The binder covered a largely nonpolar surface on an NlpC/P60 domain-containing protein from Rhodobacter capsulatus. This surface took in a short stretch of strands, the face of a neighbouring helix and part of the N-terminal segment, with charged side chains around its edges. The binder itself was a helical miniprotein of 85 residues.

Target sequence: MKHWAANYVGAEASDCWAFARQVWAERFGLQVPSMPYDPNDPRLVRRAFGEAPQHGWERVEAPREGDAVLMTKGIRPCHIGIWIEAESRGCLHWVERTGVVFTTRAMLRDLGYGVCGYWRHPALGGRA

Starting binder sequence: SEEEILRKTDEMAEKYSLREIVEILKEYGRKHGVDSEAYKRFVREFDRLANEYERVSEEEQKATRANFVGLLKAFFVAGNGGVLN

Structure prediction before any mutation:
């Protein structure tokens, strides 16, 4: 995989949210506020991305590199990754007990992930 | 258990090359009738990663192998780990 995302593959993190925040900070210069992550609490979307203008995130219909990818995993309502446009387009995400992997959109579905939406921050357009 | 699946997957990845794992998955699917479209898509992606591994630099190989093994773990945990038995 010829992409900066390759440097993250196999990395460990405390959870998918912590990993996404690390990548946004390191690759995009975007400081996303820390907050408690619970895979069973769908309200992370509202608190982190959606309803407060001061956070700056905008929901988008089609993803571009750096966008947040919000997903379900089976019955768990909150899984988060980052959209990557390498040779293939897909999600860079931390998976519990597996570590960081890059997964195409088709493979996400086959693994039991449901994509709920995409979110873009203005700072993502100016950096990579 | 999930932990046992992950351990056995690591053991498989230590014992076999990525190419050999792809062939093992193909044979298992054929012999045991596990050949759904989803299963075939995974095997194609594993094949693609094995091909990539064989053609890239030694440094790039580390990331390719890590992604292969990570996806393999997710694949087996998702209910496709019968081959480990």
């Amino acid at each position: 995989m010829k992409h900066w995302a390759a440097n993250y593959v196999g990395a460990e993190a405390s959870d998918c949210w912590a990993f996404a925040r690390q990548v946004w900070a390191e690759r995009f210069g975007l400081q996303v506020p820390s907050m408690p992550y619970d895979p069973n609490d769908p309200r992370l979307v509202r608190r982190a991305f959606g309803e407060a203008p001061q956070h700056g995130w905008e929901r988008v219909e089609a993803p571009r590199e750096g966008d947040a990818v919000l997903m379900t995993k089976g019955i768990r309502p909150c899984h988060i990754g980052i959209w990557i446009e390498a040779e293939s387009r897909g999600c860079l995400h931390w998976v519990e007990r597996t570590g960081v992997v890059f997964t195409t959109r088709a493979m996400l579905r086959d693994l039991g992930y449901g994509v709920c939406g995409y979110w873009r921050h203005p700072a993502l357009g100016g950096r990579a | 258990s999930e932990e046992e699946i992950l351990r056995k997957t690591d053991e498989m990845a230590e014992k076999y090359s990525l190419r050999e794992i792809v062939e093992i998955l193909k044979e298992y699917g054929r012999k045991h009738g596990v050949d759904s479209e989803a299963y075939k898509r995974f095997v194609r992606e594993f094949d693609r990663l094995a091909n990539e591994y064989e053609r890239v630099s030694e440094e790039e190989q580390k990331a390719t192998r890590a992604n292969f093994v990570g996806l393999l773990k997710a694949f087996f945990v998702a209910g496709n780990g019968g081959v480990l038995n």

All structures and binding effects described here were predicted by computation, and none was measured in an experiment.

In the starting model, the binder's fourth helix ran past target A6 and V9 and across the strand residues T98, F102 and T103 to L111. Its third helix lay against the target helix bearing M107, D110 and L111, and also reached M1, while its first helix met the loop residue R97. Each mutant carried one substitution in the binder and was compared with the baseline, the best design up to that point.

## Valine at position 63

A63V came out far behind in the prediction. In the binder's fourth helix, A63 had rested against target A6. Valine kept that contact and added target V9, but binder N67 lost its packing against target F102. A side chain branched at the β carbon is bulky close to the backbone, and it may have kept the helix from settling onto the target. The starting design remained the baseline.

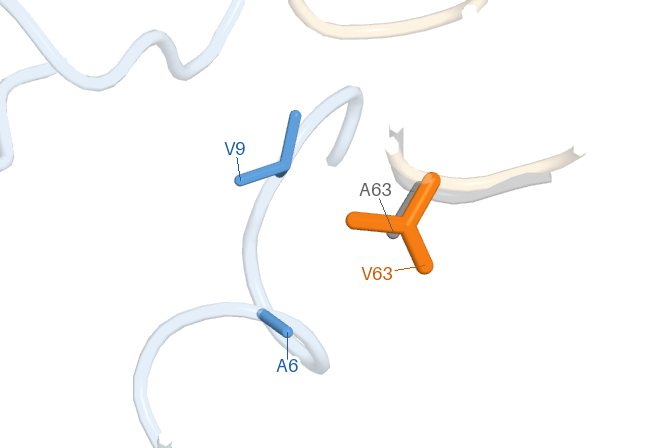
A63V beside target A6 and V9, with the old side chain in gray, the new one in orange and target residues in blue. Dashes in these pictures mark polar contacts in a single prediction; some don't hold up in repeat predictions, and the text doesn't count them.

## Glutamine at position 67

N67Q was predicted to strengthen binding and became the baseline. One turn further along the fourth helix, N67 had touched target V9 and F102 and formed a hydrogen bond to the F102 backbone. Glutamine preserved both interactions with F102 and gave up V9. Elsewhere, binder R41 gained contact with target A106, and binder L71 left target T103. The extra methylene may have let the amide reach the strand with less strain, and glutamine also suits a helix better than asparagine does.

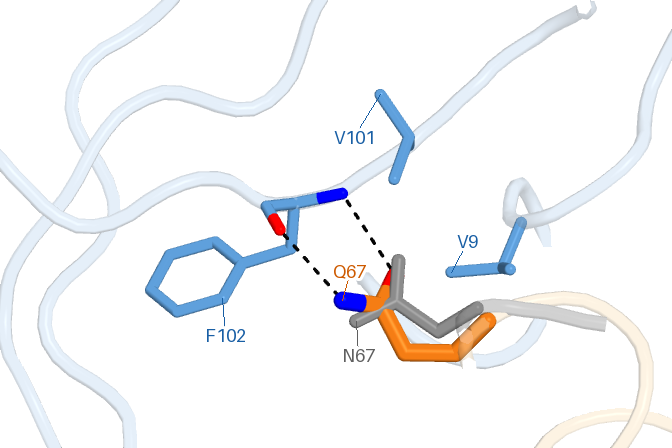
N67Q with target V9, V101 and F102.

## Leucine at position 74

With A74L, predicted affinity increased. Alanine at this fourth-helix position had reached only target L111, whereas leucine also met V95 and V101 on the strands. It probably filled a hydrophobic hollow that a methyl group had left partly empty, which would have outweighed the loss of binder R41's contacts with target A106 and M107. The substitution was kept, making N67Q/A74L the baseline.

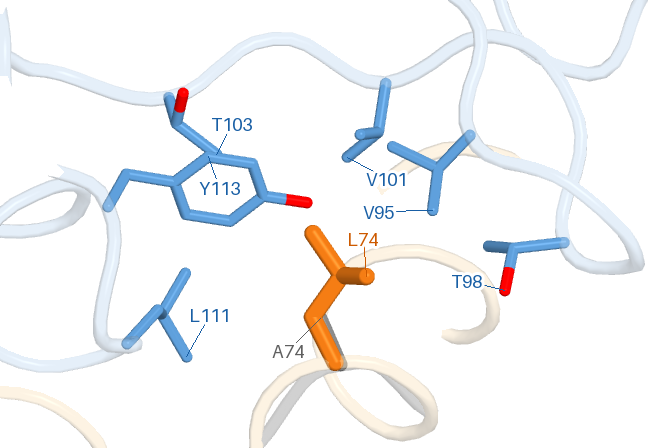
A74L among target V95, T98, V101, T103, L111 and Y113.

## Asparagine at position 41

R41N ranked level with the baseline and was not carried forward. From the third helix, R41 had formed a salt bridge with target D110, but the shorter, neutral asparagine made no lasting contact with the target. The ion pair apparently contributed little, as is common where water competes for both charges.

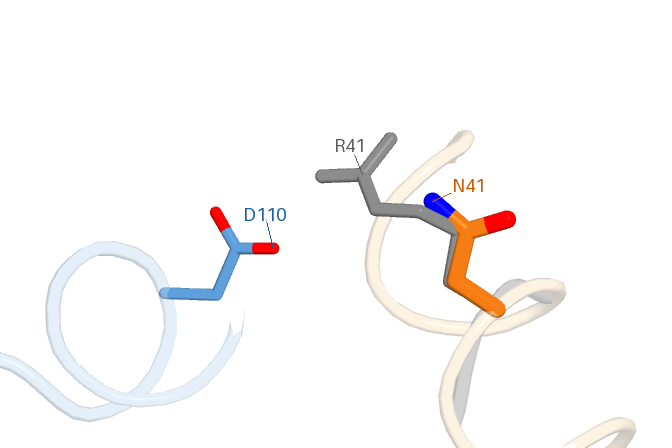
R41N and target D110.

## Aspartate at position 6

L6D was predicted to weaken binding, so the baseline stood. In the first helix, L6 had lain against target R97. Aspartate replaced this packing with a salt bridge to the same arginine, while binder A63 lost target A6 and binder L74 lost target V101. Aspartate offers little nonpolar surface and is a poor helix former, and the new ion pair may not have repaid those costs.

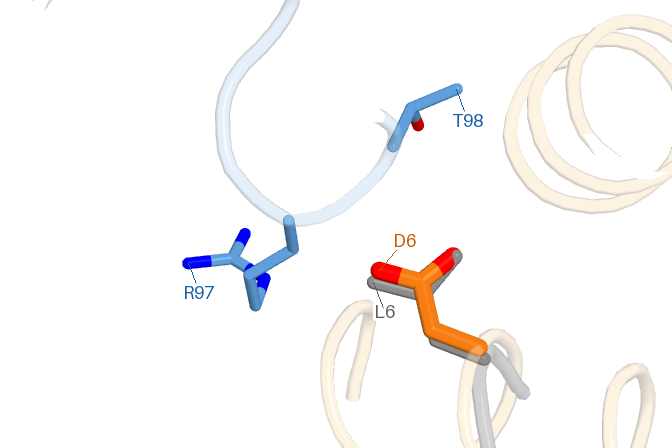
L6D near target R97 and T98.

## Glutamine at position 6

L6Q left predicted affinity essentially unchanged and was not adopted. Like leucine, glutamine lay along target R97, and it added hydrogen bonds to R97, T98 and the backbone of E96. Binder K73 also gained a hydrogen bond to the R97 backbone, although binder A63 and L71 lost target A6 and M107, respectively. Polar groups must shed water to pair with one another, which may be why the richer network brought no net gain.

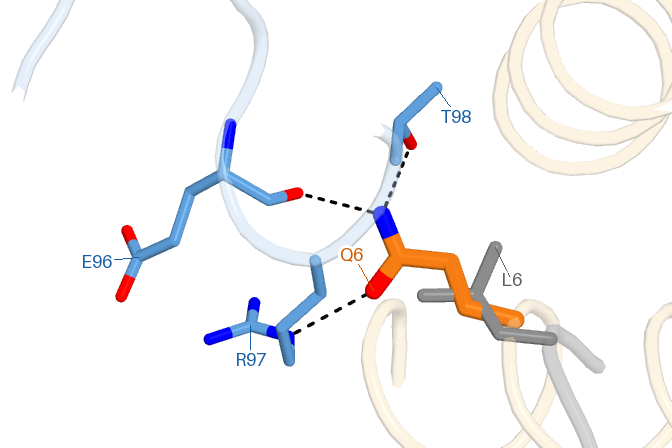
L6Q with target E96, R97 and T98.

## Aspartate at position 52

E52D came out even with the baseline, which was retained. In the third helix, E52 had made a hydrogen bond to the backbone of target M1 while sitting near the like charge of target E87. The shorter aspartate held no consistent contact. Elsewhere, binder R41 picked up target A106 and M107, and binder L71 picked up V101. The lost bond and the relieved repulsion may have cancelled, or both may have been minor.

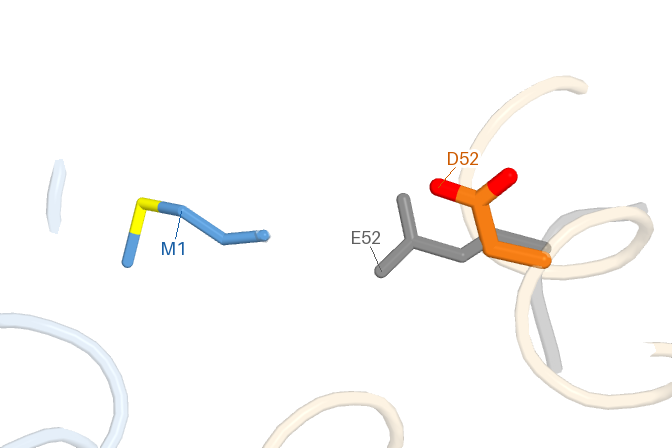
E52D and target M1.

## Tyrosine at position 52

E52Y was neither superior nor inferior by the score, and it too was set aside. Tyrosine removed the negative charge near target E87 and the hydrogen bond to M1, and its ring only grazed target M1 and K2. Since a small acid and a large aromatic residue fared alike, position 52 appeared to be peripheral.

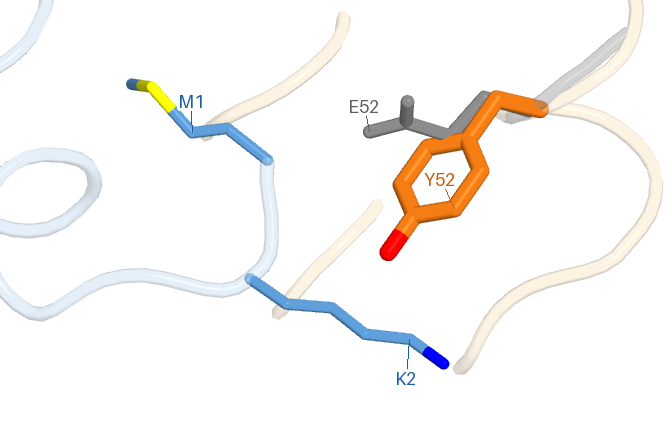
E52Y beside target M1 and K2.

## Threonine at position 66

A66T made no clear difference to predicted binding and was not kept. Threonine sat against target V9 from the fourth helix, just as alanine had. Binder R48 gained a salt bridge with target E87, and binder A63 lost target A6. This position seemed to have room for a β-branched side chain, unlike position 63, but the added bulk found no new partner.

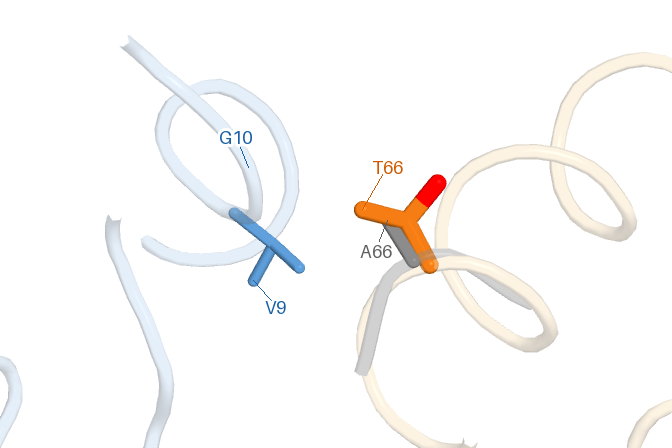
A66T with target V9 and G10.

## Glutamate at position 6

L6E ranked alongside the baseline and did not replace it. Glutamate formed a salt bridge with target R97 while preserving the packing that leucine had provided. The A63–A6 and L74–V101 contacts between binder and target disappeared, as they had with L6D, so those losses could not by themselves explain why aspartate had fallen behind. The likelier difference was glutamate's longer, more helix-compatible side chain, which could lie along the arginine as well as pair with it.

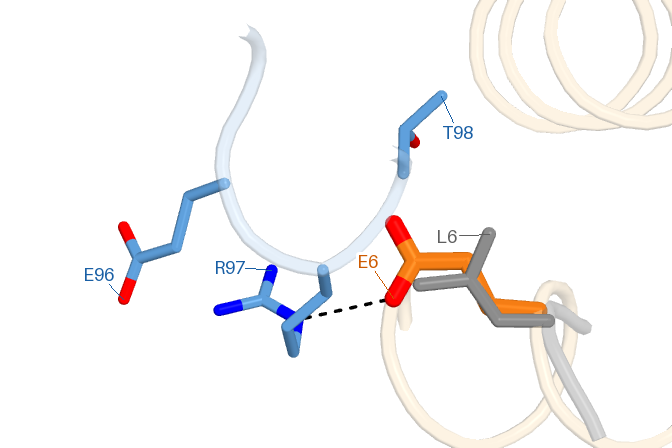
L6E near target E96, R97 and T98.

## Tryptophan at position 74

L74W was far inferior by the score, and leucine stayed. Leucine had fitted among target V95, V101 and L111. Tryptophan kept V95 and L111, lost V101, and spread to H93, T103, L108 and Y113, while binder R41 came close to the like charge of target R109. The rigid indole was probably too large for the hollow and disturbed the fit around it. Together with the step from alanine to leucine, this suggested a preference for intermediate size.

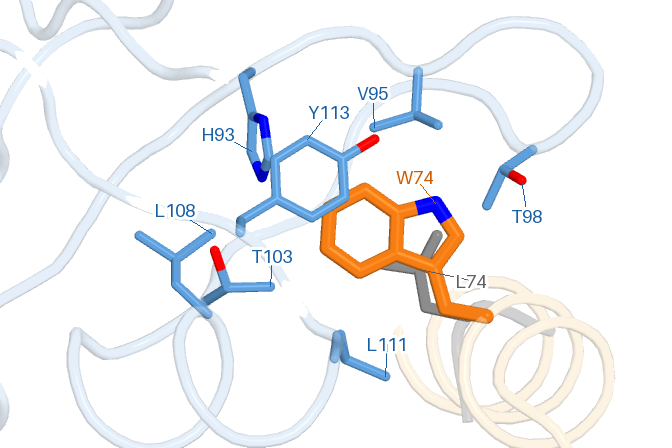
L74W among target H93, V95, T98, T103, L108, L111 and Y113.

## Arginine at position 2

After E2R, predicted affinity stayed about where it had been, and the baseline was unchanged. At the start of the first helix, E2 had only brushed target R97. Arginine made a hydrogen bond to the backbone of target E96 but brought its positive charge near R97. These effects may have offset each other, or both may have been weak at such an exposed site.

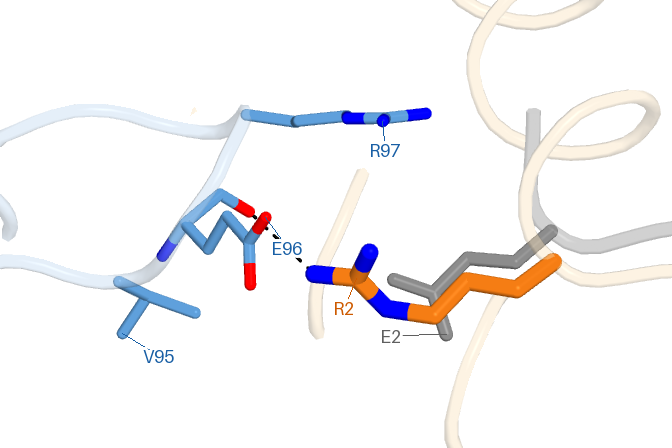
E2R with target V95, E96 and R97.

## Arginine at position 63

A63R finished level in the prediction and was not taken further. Arginine exchanged alanine's contact with target A6 for a hydrogen bond to target N7, and binder L74 lost target V101. Because arginine is much larger than valine, overall size could not account for the heavy penalty of A63V. Shape was the more plausible cause, since arginine is slender near the backbone and can bend away from a tight spot.

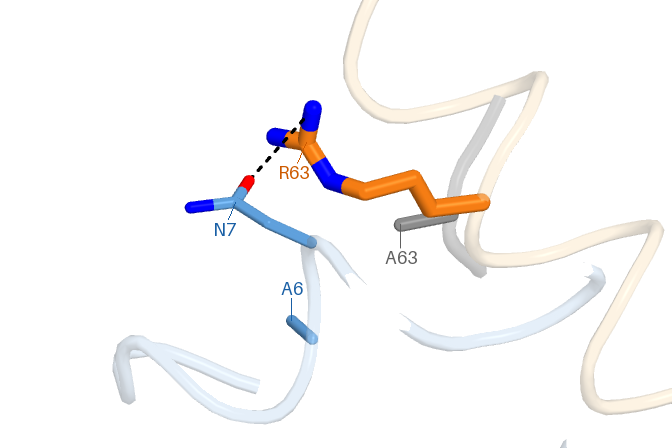
A63R beside target A6 and N7.

## Glycine at position 73

K73G ranked far lower than the baseline and was discarded. From the fourth helix, K73 had leaned against target T98. With glycine, the binder could not be placed on the target with confidence, so the mutant's contacts could not be interpreted. Glycine removed the side chain and may also have loosened the helix immediately beside L74.

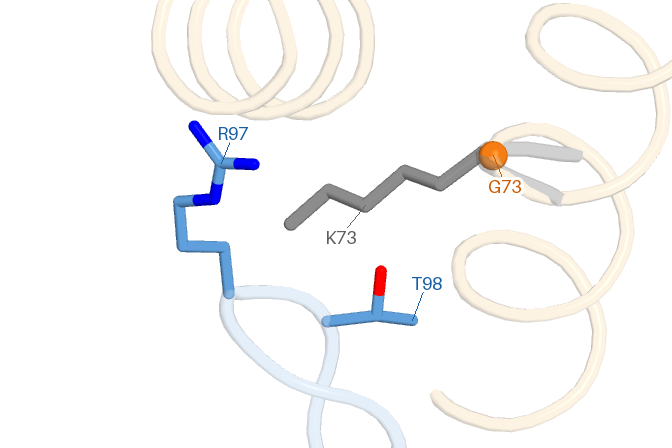
K73G near target R97 and T98, with the mutant superimposed on the baseline's pose.

## Methionine at position 42

F42M was predicted to bind about as well as the baseline, which stayed in place. In the third helix, F42 had covered target M107, D110 and L111, and methionine reached the same residues. Binder F75 gained contact with target L111, while binder L74 lost V101. A flexible nonpolar chain thus seemed able to stand in for the aromatic ring.

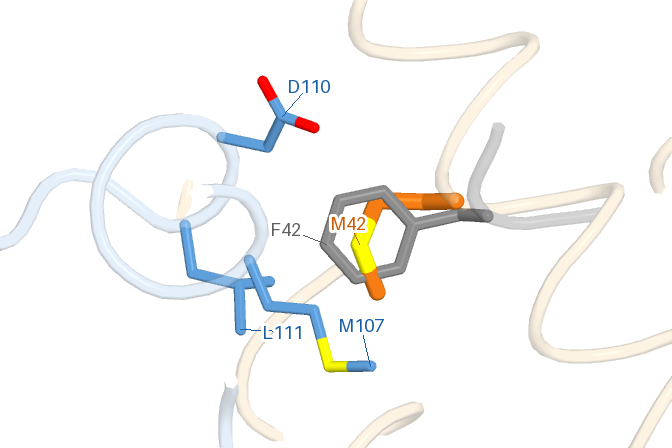
F42M against target M107, D110 and L111.

## Threonine at position 73

K73T was predicted to weaken binding greatly and was not retained. Threonine scarcely reached target T98, against which lysine had lain. The binder also shifted on the target, and its L74 lost target V101. Threonine and glycine both lack lysine's long aliphatic stem and favor a helix less, so either property could explain their shared result. Neither mutant separated these effects from the loss of positive charge.

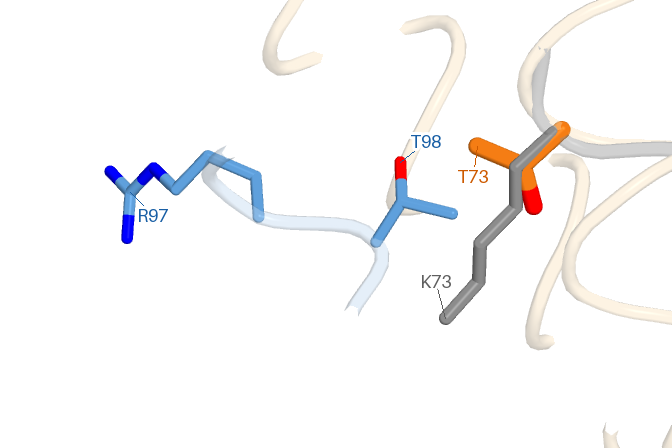
K73T near target R97 and T98.

## Methionine at position 6

L6M produced no appreciable change in rank, and leucine was kept. Methionine lay against target R97 much as leucine had, although binder L74 lost target V101. Leucine, glutamine, glutamate and methionine had now all performed similarly here. This suggested that enough length to run alongside the arginine, in a residue comfortable in a helix, mattered more than polarity.

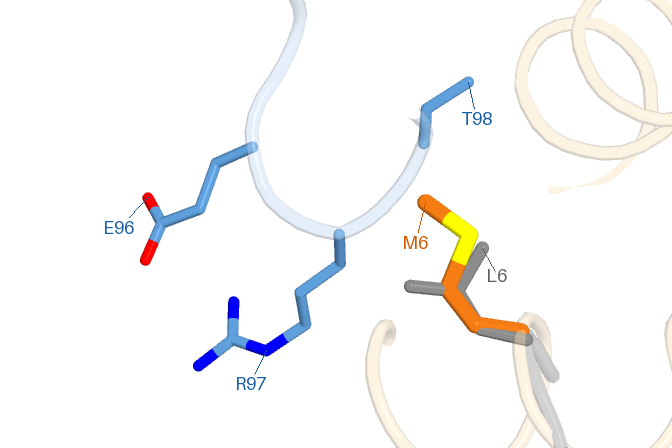
L6M with target E96, R97 and T98.

## Leucine at position 42

F42L tied with the baseline in the prediction and was not adopted. Leucine maintained phenylalanine's contacts with target M107, D110 and L111. Binder R41 moved near the like charge of target R109, and binder A63 lost target A6, without an evident net cost. As with methionine, the patch appeared to accept a sizeable hydrophobic group whether or not it was aromatic.

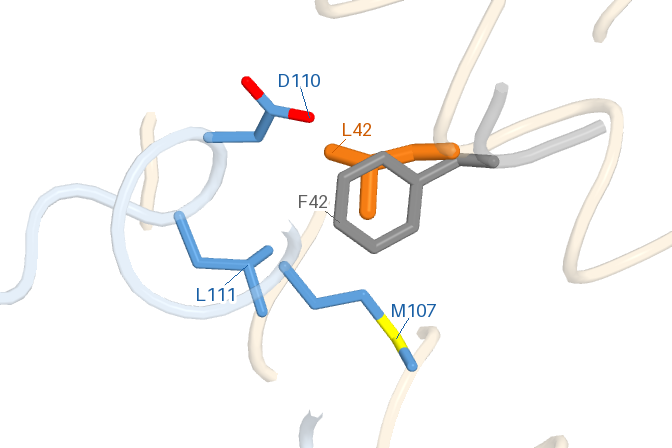
F42L against target M107, D110 and L111.

## The final design and the target's preferences

The best design overall was N67Q/A74L. It ranked far higher than the starting binder, and its interface was predicted with confidence.

Final binder sequence: SEEEILRKTDEMAEKYSLREIVEILKEYGRKHGVDSEAYKRFVREFDRLANEYERVSEEEQKATRAQFVGLLKLFFVAGNGGVLN

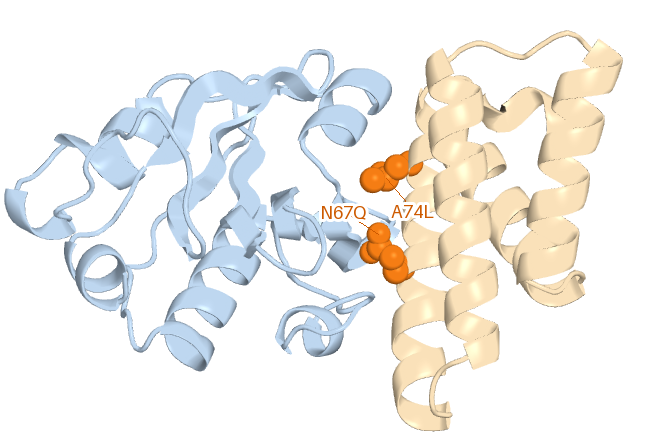
The whole final complex, with the target in pale blue, the binder in pale orange and the substituted side chains Q67 and L74 as orange spheres.

The predictions favored a binder anchored by its fourth helix. Position 74 did best with a medium-sized aliphatic side chain, leucine, set among target V95, V101 and L111. Position 67 did better with glutamine than with asparagine, its amide bonding to the backbone of target F102. Position 73 favored the long, helix-compatible lysine lying against target T98. Binder L71 and A78 extended this face to target M107 and L111, although neither was varied.

Around that core, the predictions allowed more freedom. Position 42 accepted phenylalanine, methionine or leucine over the target helix, and position 6 accepted several longer side chains, polar or nonpolar, beside target R97. The substitutions tried at binder positions 2, 41, 52 and 66 made little difference.

The choices to avoid, according to the predictions, were tryptophan at 74, glycine or threonine at 73, valine at 63 and aspartate at 6. Extra salt bridges and hydrogen bonds at the rim brought no predicted advantage. What the models favored on this target was a close hydrophobic fit without overfilling, next to an amide well placed against the strand backbone.